# A Nanobody Interface with a Phosphoribohydrolase

The starting design is a 125-residue nanobody whose three binding loops (CDRs) rest against an acidic, largely helical patch of cytokinin riboside 5'-monophosphate phosphoribohydrolase from Kurthia zopfii. All structures and binding effects here are model predictions, so experiments might show otherwise.

Target sequence: MKFLEACILKSIAVFCGSRFGVNPLFKVKAVELGKKLAENNITLIYGGANVGIMGLIADTVLAEGGKVIGVMPKSLEEREITHENLSELYIVDTMHERKQKMMDLSDGFIVYPGGIGTMEEYFEVFTWNMIGIIDKPCVLLNIEDYYTNLGKFLEQMCEEGFLNEAAFDKSILTDSIDEAIKIVTK

Starting binder: DVQLVESGGGSVQAGGSLRLSCAASGKTDSIKVMGWFRQAPGKEREGVAAGTRIYGRKYYADSVKGRFTVSLDNAENTVYLQMNSLKPEDTALYYCAARLTLKKGPLAPEKYDYWGQGTQVTVSS

This is the structural model for those sequences.
Amino acid sequence: MKFLEACILKSIAVFCGSRFGVNPLFKVKAVELGKKLAENNITLIYGGANVGIMGLIADTVLAEGGKVIGVMPKSLEEREITHENLSELYIVDTMHERKQKMMDLSDGFIVYPGGIGTMEEYFEVFTWNMIGIIDKPCVLLNIEDYYTNLGKFLEQMCEEGFLNEAAFDKSILTDSIDEAIKIVTK
Amino acid sequence: DVQLVESGGGSVQAGGSLRLSCAASGKTDSIKVMGWFRQAPGKEREGVAAGTRIYGRKYYADSVKGRFTVSLDNAENTVYLQMNSLKPEDTALYYCAARLTLKKGPLAPEKYDYWGQGTQVTVSS
Repeated sequence: MKFLEACILKSIAVFCGSRFGVNPLFKVKAVELGKKLAENNITLIYGGANVGIMGLIADTVLAEGGKVIGVMPKSLEEREITHENLSELYIVDTMHERKQKMMDLSDGFIVYPGGIGTMEEYFEVFTWNMIGIIDKPCVLLNIEDYYTNLGKFLEQMCEEGFLNEAAFDKSILTDSIDEAIKIVTK
Repeated sequence: DVQLVESGGGSVQAGGSLRLSCAASGKTDSIKVMGWFRQAPGKEREGVAAGTRIYGRKYYADSVKGRFTVSLDNAENTVYLQMNSLKPEDTALYYCAARLTLKKGPLAPEKYDYWGQGTQVTVSS
């Protein structure tokens, strides 16, 4: 979206992995996501690393002339290989502060295919939306059915009475990058 | 409101196959689960198979497991029932149903909000 907008510029967190995964579409779609974030004048908020999908998305947004803000905890600087060319970088003390800062900076969240850390971030945002601490859109980007089984487990939680329908309805899933961006920028 | 229209019923010999379809129209975005039910003469309506619309969890009555497959096409708002290895005891009027909740009992007829008119399946020896 290259039109001059009369309204607010958006910042979107992308939760994603420090690895690439084995399916080559994860890289292809990460590049597509990065390009579309830049095209829509959306600031990328992310973990600040230059490895795996994290680095690929950040590099893509920067190469397209977009803005990227990283949030890196001191305790992980040596392990995650901090990206050196970001628009802004926040150094925080702990992983808790990293997640809190990312949430504070972001108008919405896209959950890209990733590992346990990505899921931990998803469930924190989902829980905070569920109990009303935040009210910000969060979308699972279901590339190649990566999150289909997670969604089925959420349905099972509803069936067994551990998750109510109002909370379940906050679980949003799409395999379309355009739709994901549309949802999180409303 | 939701309207459901079944099709695909008919007669077939034992061991044969049929595929039922059910098209949903109206406020289809509110549907959480779609299911197939059947009623033989003199018997109560019973659950056959059901599927969740968004993530695709599937449920089957023990009597049809391994023989029937439920599937949903959200783009066409249609649920299907592929019935293989049909037996005379599968003879019944088959109903499509939709429910707006994910509560327990995906094969319980009393938990469904909208119903089709039914399509007859007859399996001869």

Numbering is sequential along each chain and follows no antibody scheme. In CDR1, binder Lys32 forms salt bridges with target Glu165 and Asp169. CDR2 lies along the helix bearing target Glu155 and Glu159, while CDR3 reaches target Cys158 and Phe168. Each mutant edits the binder and is compared with the parent sequence, the best design so far.

## The binding loops

Tyr55→Phe removes the hydroxyl from a CDR2 residue that packs against target Gly151, Lys152, Glu155, Phe168 and Leu173, and whose backbone hydrogen-bonds to Glu155. With this edit, predicted affinity falls. The mutant has no reliable placement on the target, and the starting contacts do not explain why the hydroxyl matters.

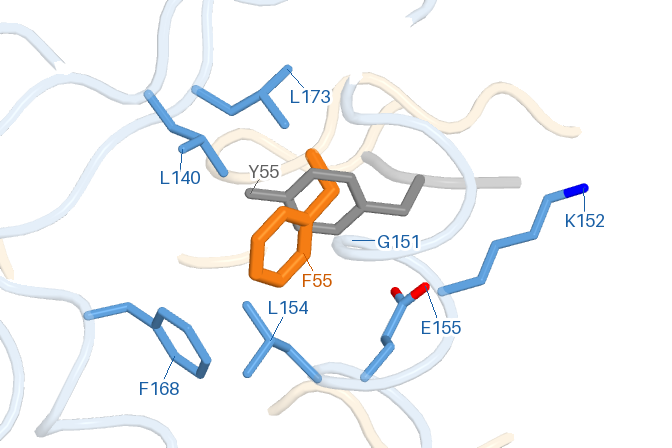
Tyr55→Phe, with the old side chain gray, the new one orange, and target residues, including Glu155 and Phe168, blue. Dashes in these pictures mark polar contacts in a single prediction; only those that persist from model to model count as bonds in the text.

Gly105→Lys adds a side chain at a CDR3 position with no steady target contact. The modelled interface is likely worse than that of the parent sequence. No clear binding mode emerges, perhaps because the loop needs glycine's flexibility.

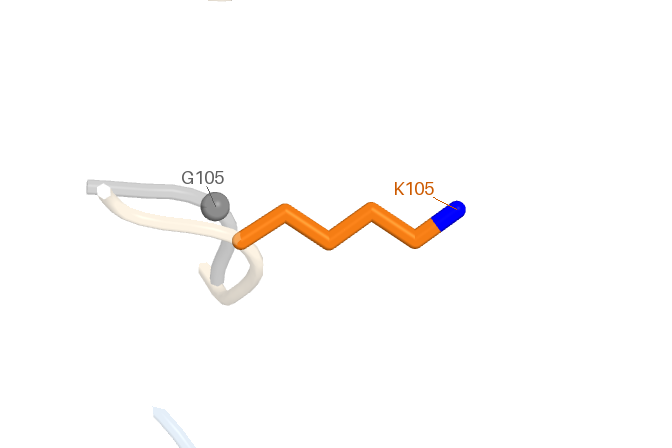
Gly105→Lys, with no target residue close enough to draw.

Lys32→Arg + Tyr55→Phe alters the partner of target Glu165 and Asp169 and again removes the hydroxyl. Once both edits are present, expected affinity is lower. The pose is uncertain, and since Phe55 is unfavorable alone, arginine cannot be judged separately.

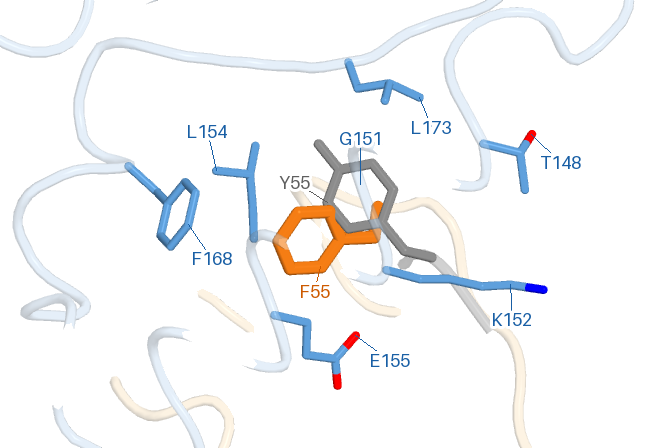
Tyr55→Phe in the double mutant, near target Lys152, Glu155 and Phe168.

## CDR3 and the surface around target Glu165

Lys104→Ile replaces a side chain that forms a salt bridge with target Glu160. By prediction, the binder may well bind less avidly. Its position is unresolved; a branched, nonpolar residue may suit this acidic edge poorly.

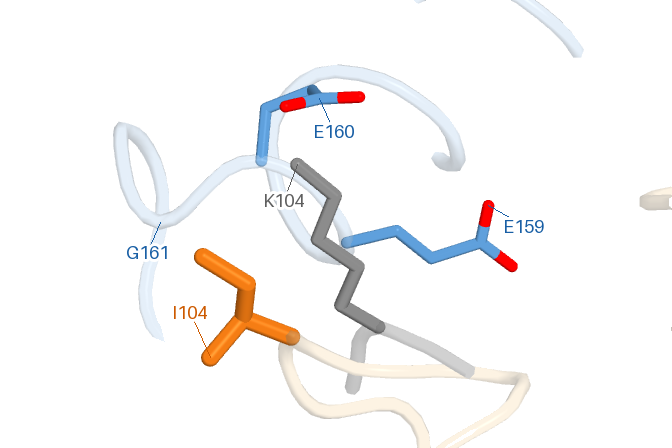
Lys104→Ile beside target Glu159, Glu160 and Gly161.

Leu102→Val shortens a residue that rests on target Cys158 and Phe168 and hydrogen-bonds through its backbone to Glu165. Predicted engagement wanes. No dependable contacts can be assigned, but valine plausibly falls short of this hydrophobic patch.

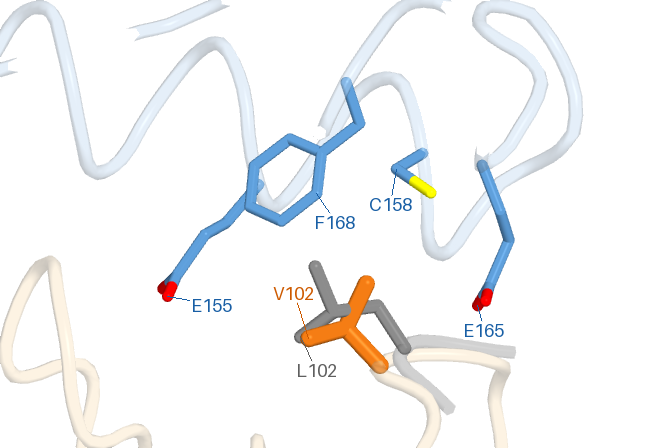
Leu102→Val near target Cys158, Glu165 and Phe168.

Thr101→Ile + Lys104→Arg changes a residue that grazes target Glu165, along with the partner of Glu160. The mutant is predicted to underperform the parent sequence. It finds no convincing pose, so keeping the positive charge is insufficient here, although either edit could be responsible.

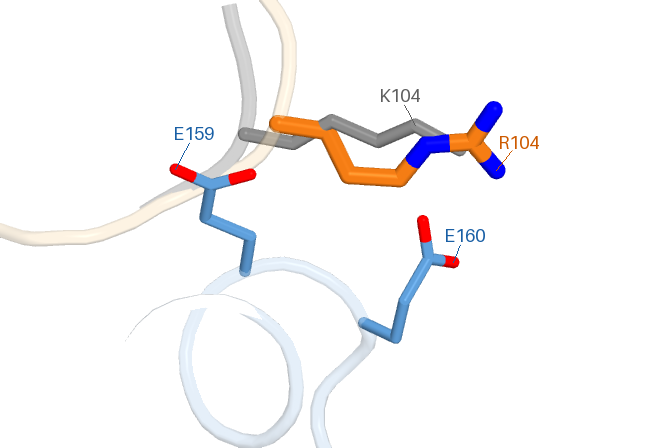
Lys104→Arg in the double mutant, beside target Glu159 and Glu160.

Thr101→Ser removes a methyl group from the residue grazing target Glu165. With this edit, computed affinity holds about steady. Serine hydrogen-bonds to Glu165, but competition with water may leave little net gain. The edit is not kept.

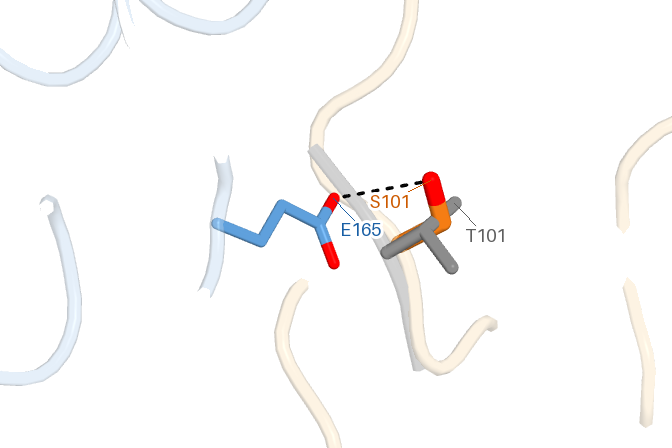
Thr101→Ser beside target Glu165.

## The helix bearing target Glu155 and Glu159

Thr52→Tyr enlarges a CDR2 residue that packs against and hydrogen-bonds to target Glu155. The predicted interface is likely poorer. The binder cannot be placed reliably, and the ring may be too bulky for this space.

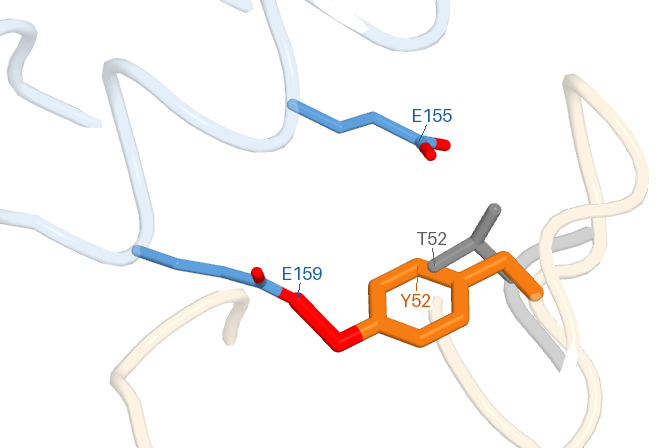
Thr52→Tyr near target Glu155 and Glu159.

Tyr59→Phe + Leu102→Asn removes a hydroxyl bonded to target Glu159 and puts a polar group where leucine meets Cys158 and Phe168. With both in the sequence, expected affinity is lower. The complex is ill defined; losing either the hydrogen bond or the hydrophobic packing could explain this.

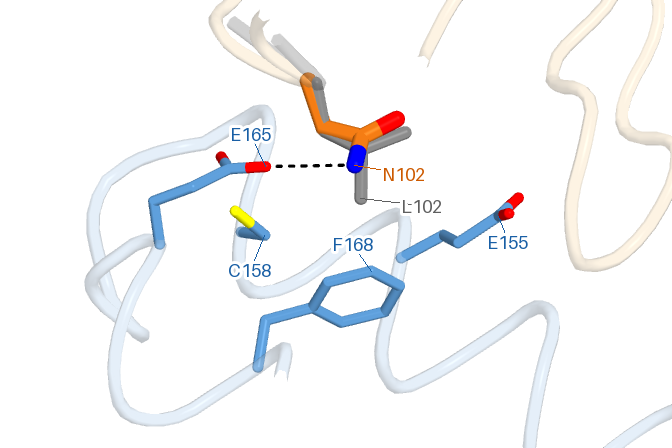
Leu102→Asn in the double mutant, near target Cys158 and Phe168.

Tyr55→Asp + Gly56→Leu replaces the broadly packed ring and a glycine that brushes target Lys152 and Glu155. The model suggests less avid binding. No trustworthy pose appears. Aspartate may be repelled by the acidic surface, or leucine may strain the loop.

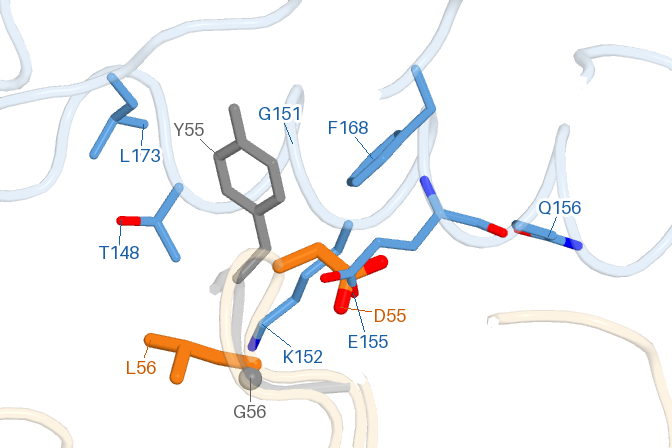
Tyr55→Asp + Gly56→Leu, laid onto the parent's pose near target Lys152, Glu155 and Phe168.

Arg57→Gly removes a side chain that lies against target Lys152, Glu155 and Gln156, hydrogen-bonds to Gln156 and forms a salt bridge with Glu159. Modelled engagement weakens. Placement is uncertain, possibly because glycine offers no side-chain contact and loosens the loop.

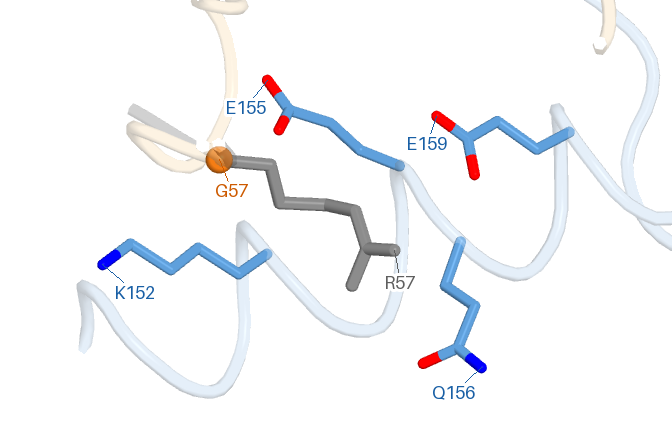
Arg57→Gly, laid onto the parent's pose near target Glu155, Gln156 and Glu159.

Tyr55→Asp + Tyr59→Lys substitutes charges for the rings lying against target Glu155 and Glu159. This mutant is expected to underperform the parent sequence, which is still the starting design. Its contacts are unresolved; lost aromatic packing at either position is a plausible cause.

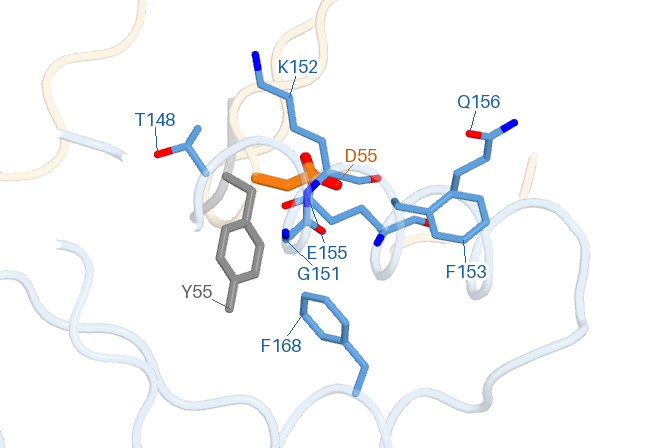
Tyr55→Asp in the double mutant, laid onto the parent's pose near target Lys152, Glu155 and Phe168.

## The helix end and the patch around target Phe168

Lys104→Gly removes the side chain paired with target Glu160. With this edit, predicted affinity rises. The Gly104 backbone hydrogen-bonds to the backbone of target Glu159, and binder Lys103 now packs against target Gly161. Glycine probably permits a close approach that lysine, isoleucine and arginine hinder. This mutant becomes the parent sequence.

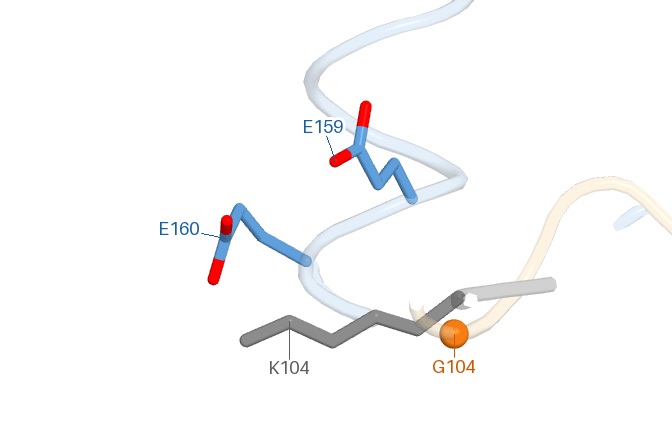
Lys104→Gly beside target Glu159 and Glu160.

Tyr55→Phe is now made in the Gly104 background, where the ring retains its packing against target Glu155, Phe168 and their neighbors. The computed interface is likely far worse. The pose again becomes uncertain, suggesting a role for the hydroxyl that the parent's contacts do not reveal.

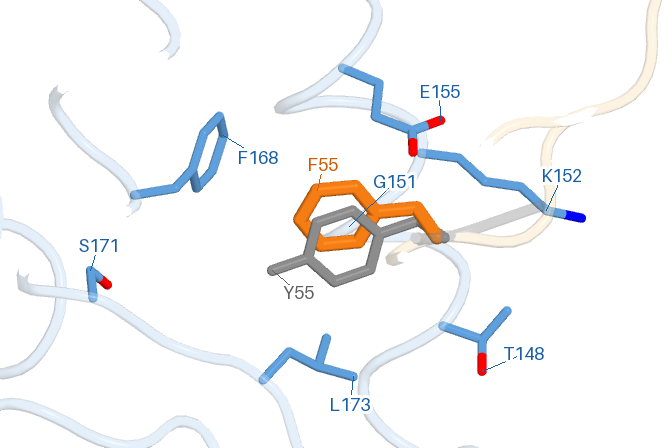
Tyr55→Phe near target Glu155, Phe168, Ser171 and Leu173.

Leu102→Gly removes the side chain now resting on target Cys158, Glu165 and Phe168. Once it is gone, expected affinity is much lower. No reliable complex emerges. As with valine, the likely cause is lost hydrophobic packing.

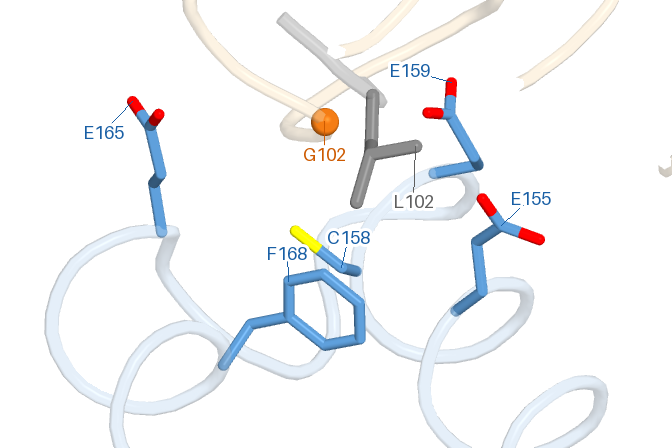
Leu102→Gly near target Cys158, Glu165 and Phe168.

Ile54→Lys changes a CDR2 residue that packs against target Phe168. By prediction, the binder may well bind more avidly. Lysine keeps that packing and hydrogen-bonds to the backbone of target Ser171, while the backbone of binder Arg57 gains a hydrogen bond to target Glu155. Lysine's hydrocarbon stem apparently stands in for isoleucine while its amine reaches a polar partner. Lys54 joins Gly104 in the parent sequence.

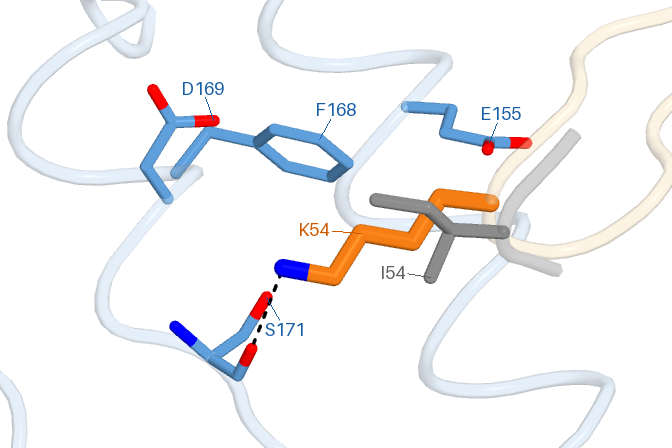
Ile54→Lys near target Phe168, Asp169 and Ser171.

## Polar contacts at target Glu155 and Glu165

Arg57→Thr + Thr101→Ser shortens the residue spanning target Lys152, Glu155, Gln156 and Glu159, and trims the one grazing Glu165. The mutant is predicted to outperform the parent sequence by a wide margin, and both edits are kept. Thr57 gives up the salt bridge and hydrogen-bonds through its side chain to target Glu155, while Ser101 only brushes Glu165. A compact polar residue may fit the helix better than arginine while supplying a contact that glycine cannot. Ser101 made little difference earlier, which points toward Thr57, but neither edit is isolated in this background.

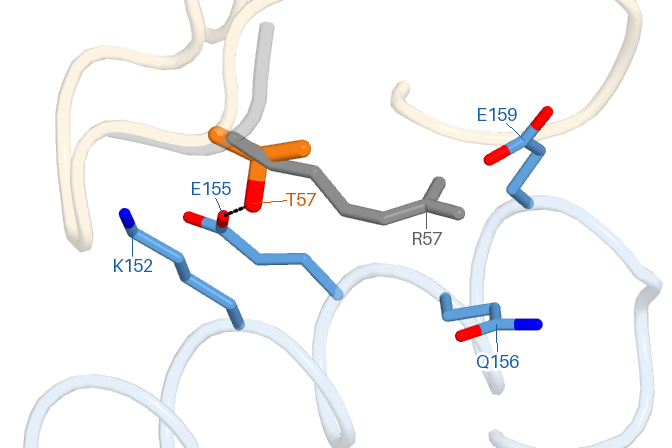
Arg57→Thr in the double mutant, near target Lys152, Glu155, Gln156 and Glu159.

## The whole interface

The best design carries Ile54→Lys + Arg57→Thr + Thr101→Ser + Lys104→Gly. It is confidently placed and predicted to bind far better than the starting design.

Final binder: DVQLVESGGGSVQAGGSLRLSCAASGKTDSIKVMGWFRQAPGKEREGVAAGTRKYGTKYYADSVKGRFTVSLDNAENTVYLQMNSLKPEDTALYYCAARLSLKGGPLAPEKYDYWGQGTQVTVSS

In this complex, binder Tyr55 hydrogen-bonds to the side chain and backbone of target Ser171, a possible clue to the hydroxyl's importance. Binder Lys54 reaches the backbone of target Asp169 as well as Ser171, and binder Pro106 rests against target Glu159.

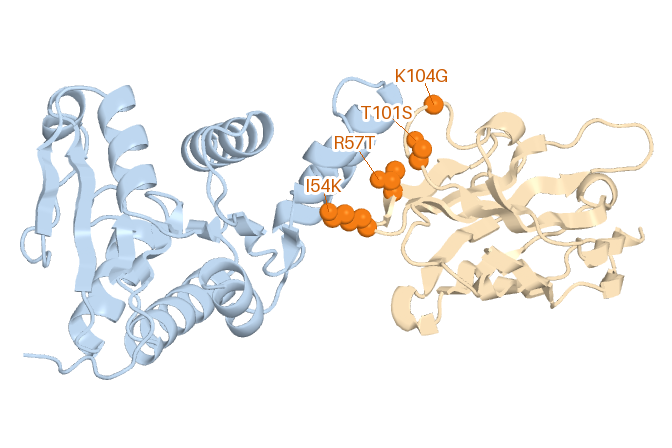
The final complex, with the target pale blue, the binder pale orange, and side chains that differ from the start as orange spheres.

The predictions favor a binder anchored by Tyr55, hydroxyl included, and Leu102, both packed against target Phe168. Around them, binder Thr52 and Thr57 offer small hydroxyl-bearing side chains to target Glu155, and Tyr59 hydrogen-bonds to target Glu159. Binder Lys32 retains its salt bridges, although neither it nor Tyr59 is tested alone. Lysine suits binder position 54, combining packing with hydrogen bonding, and glycine suits positions 104 and 105.

The predictions disfavor replacing Tyr55, shrinking Leu102, stripping the side chain from position 57, or adding bulk at 52, 104 or 105. Although the surface is acidic, not every salt bridge is worth keeping: close fit and well-placed hydrogen bonds appear to matter more than positive charge alone.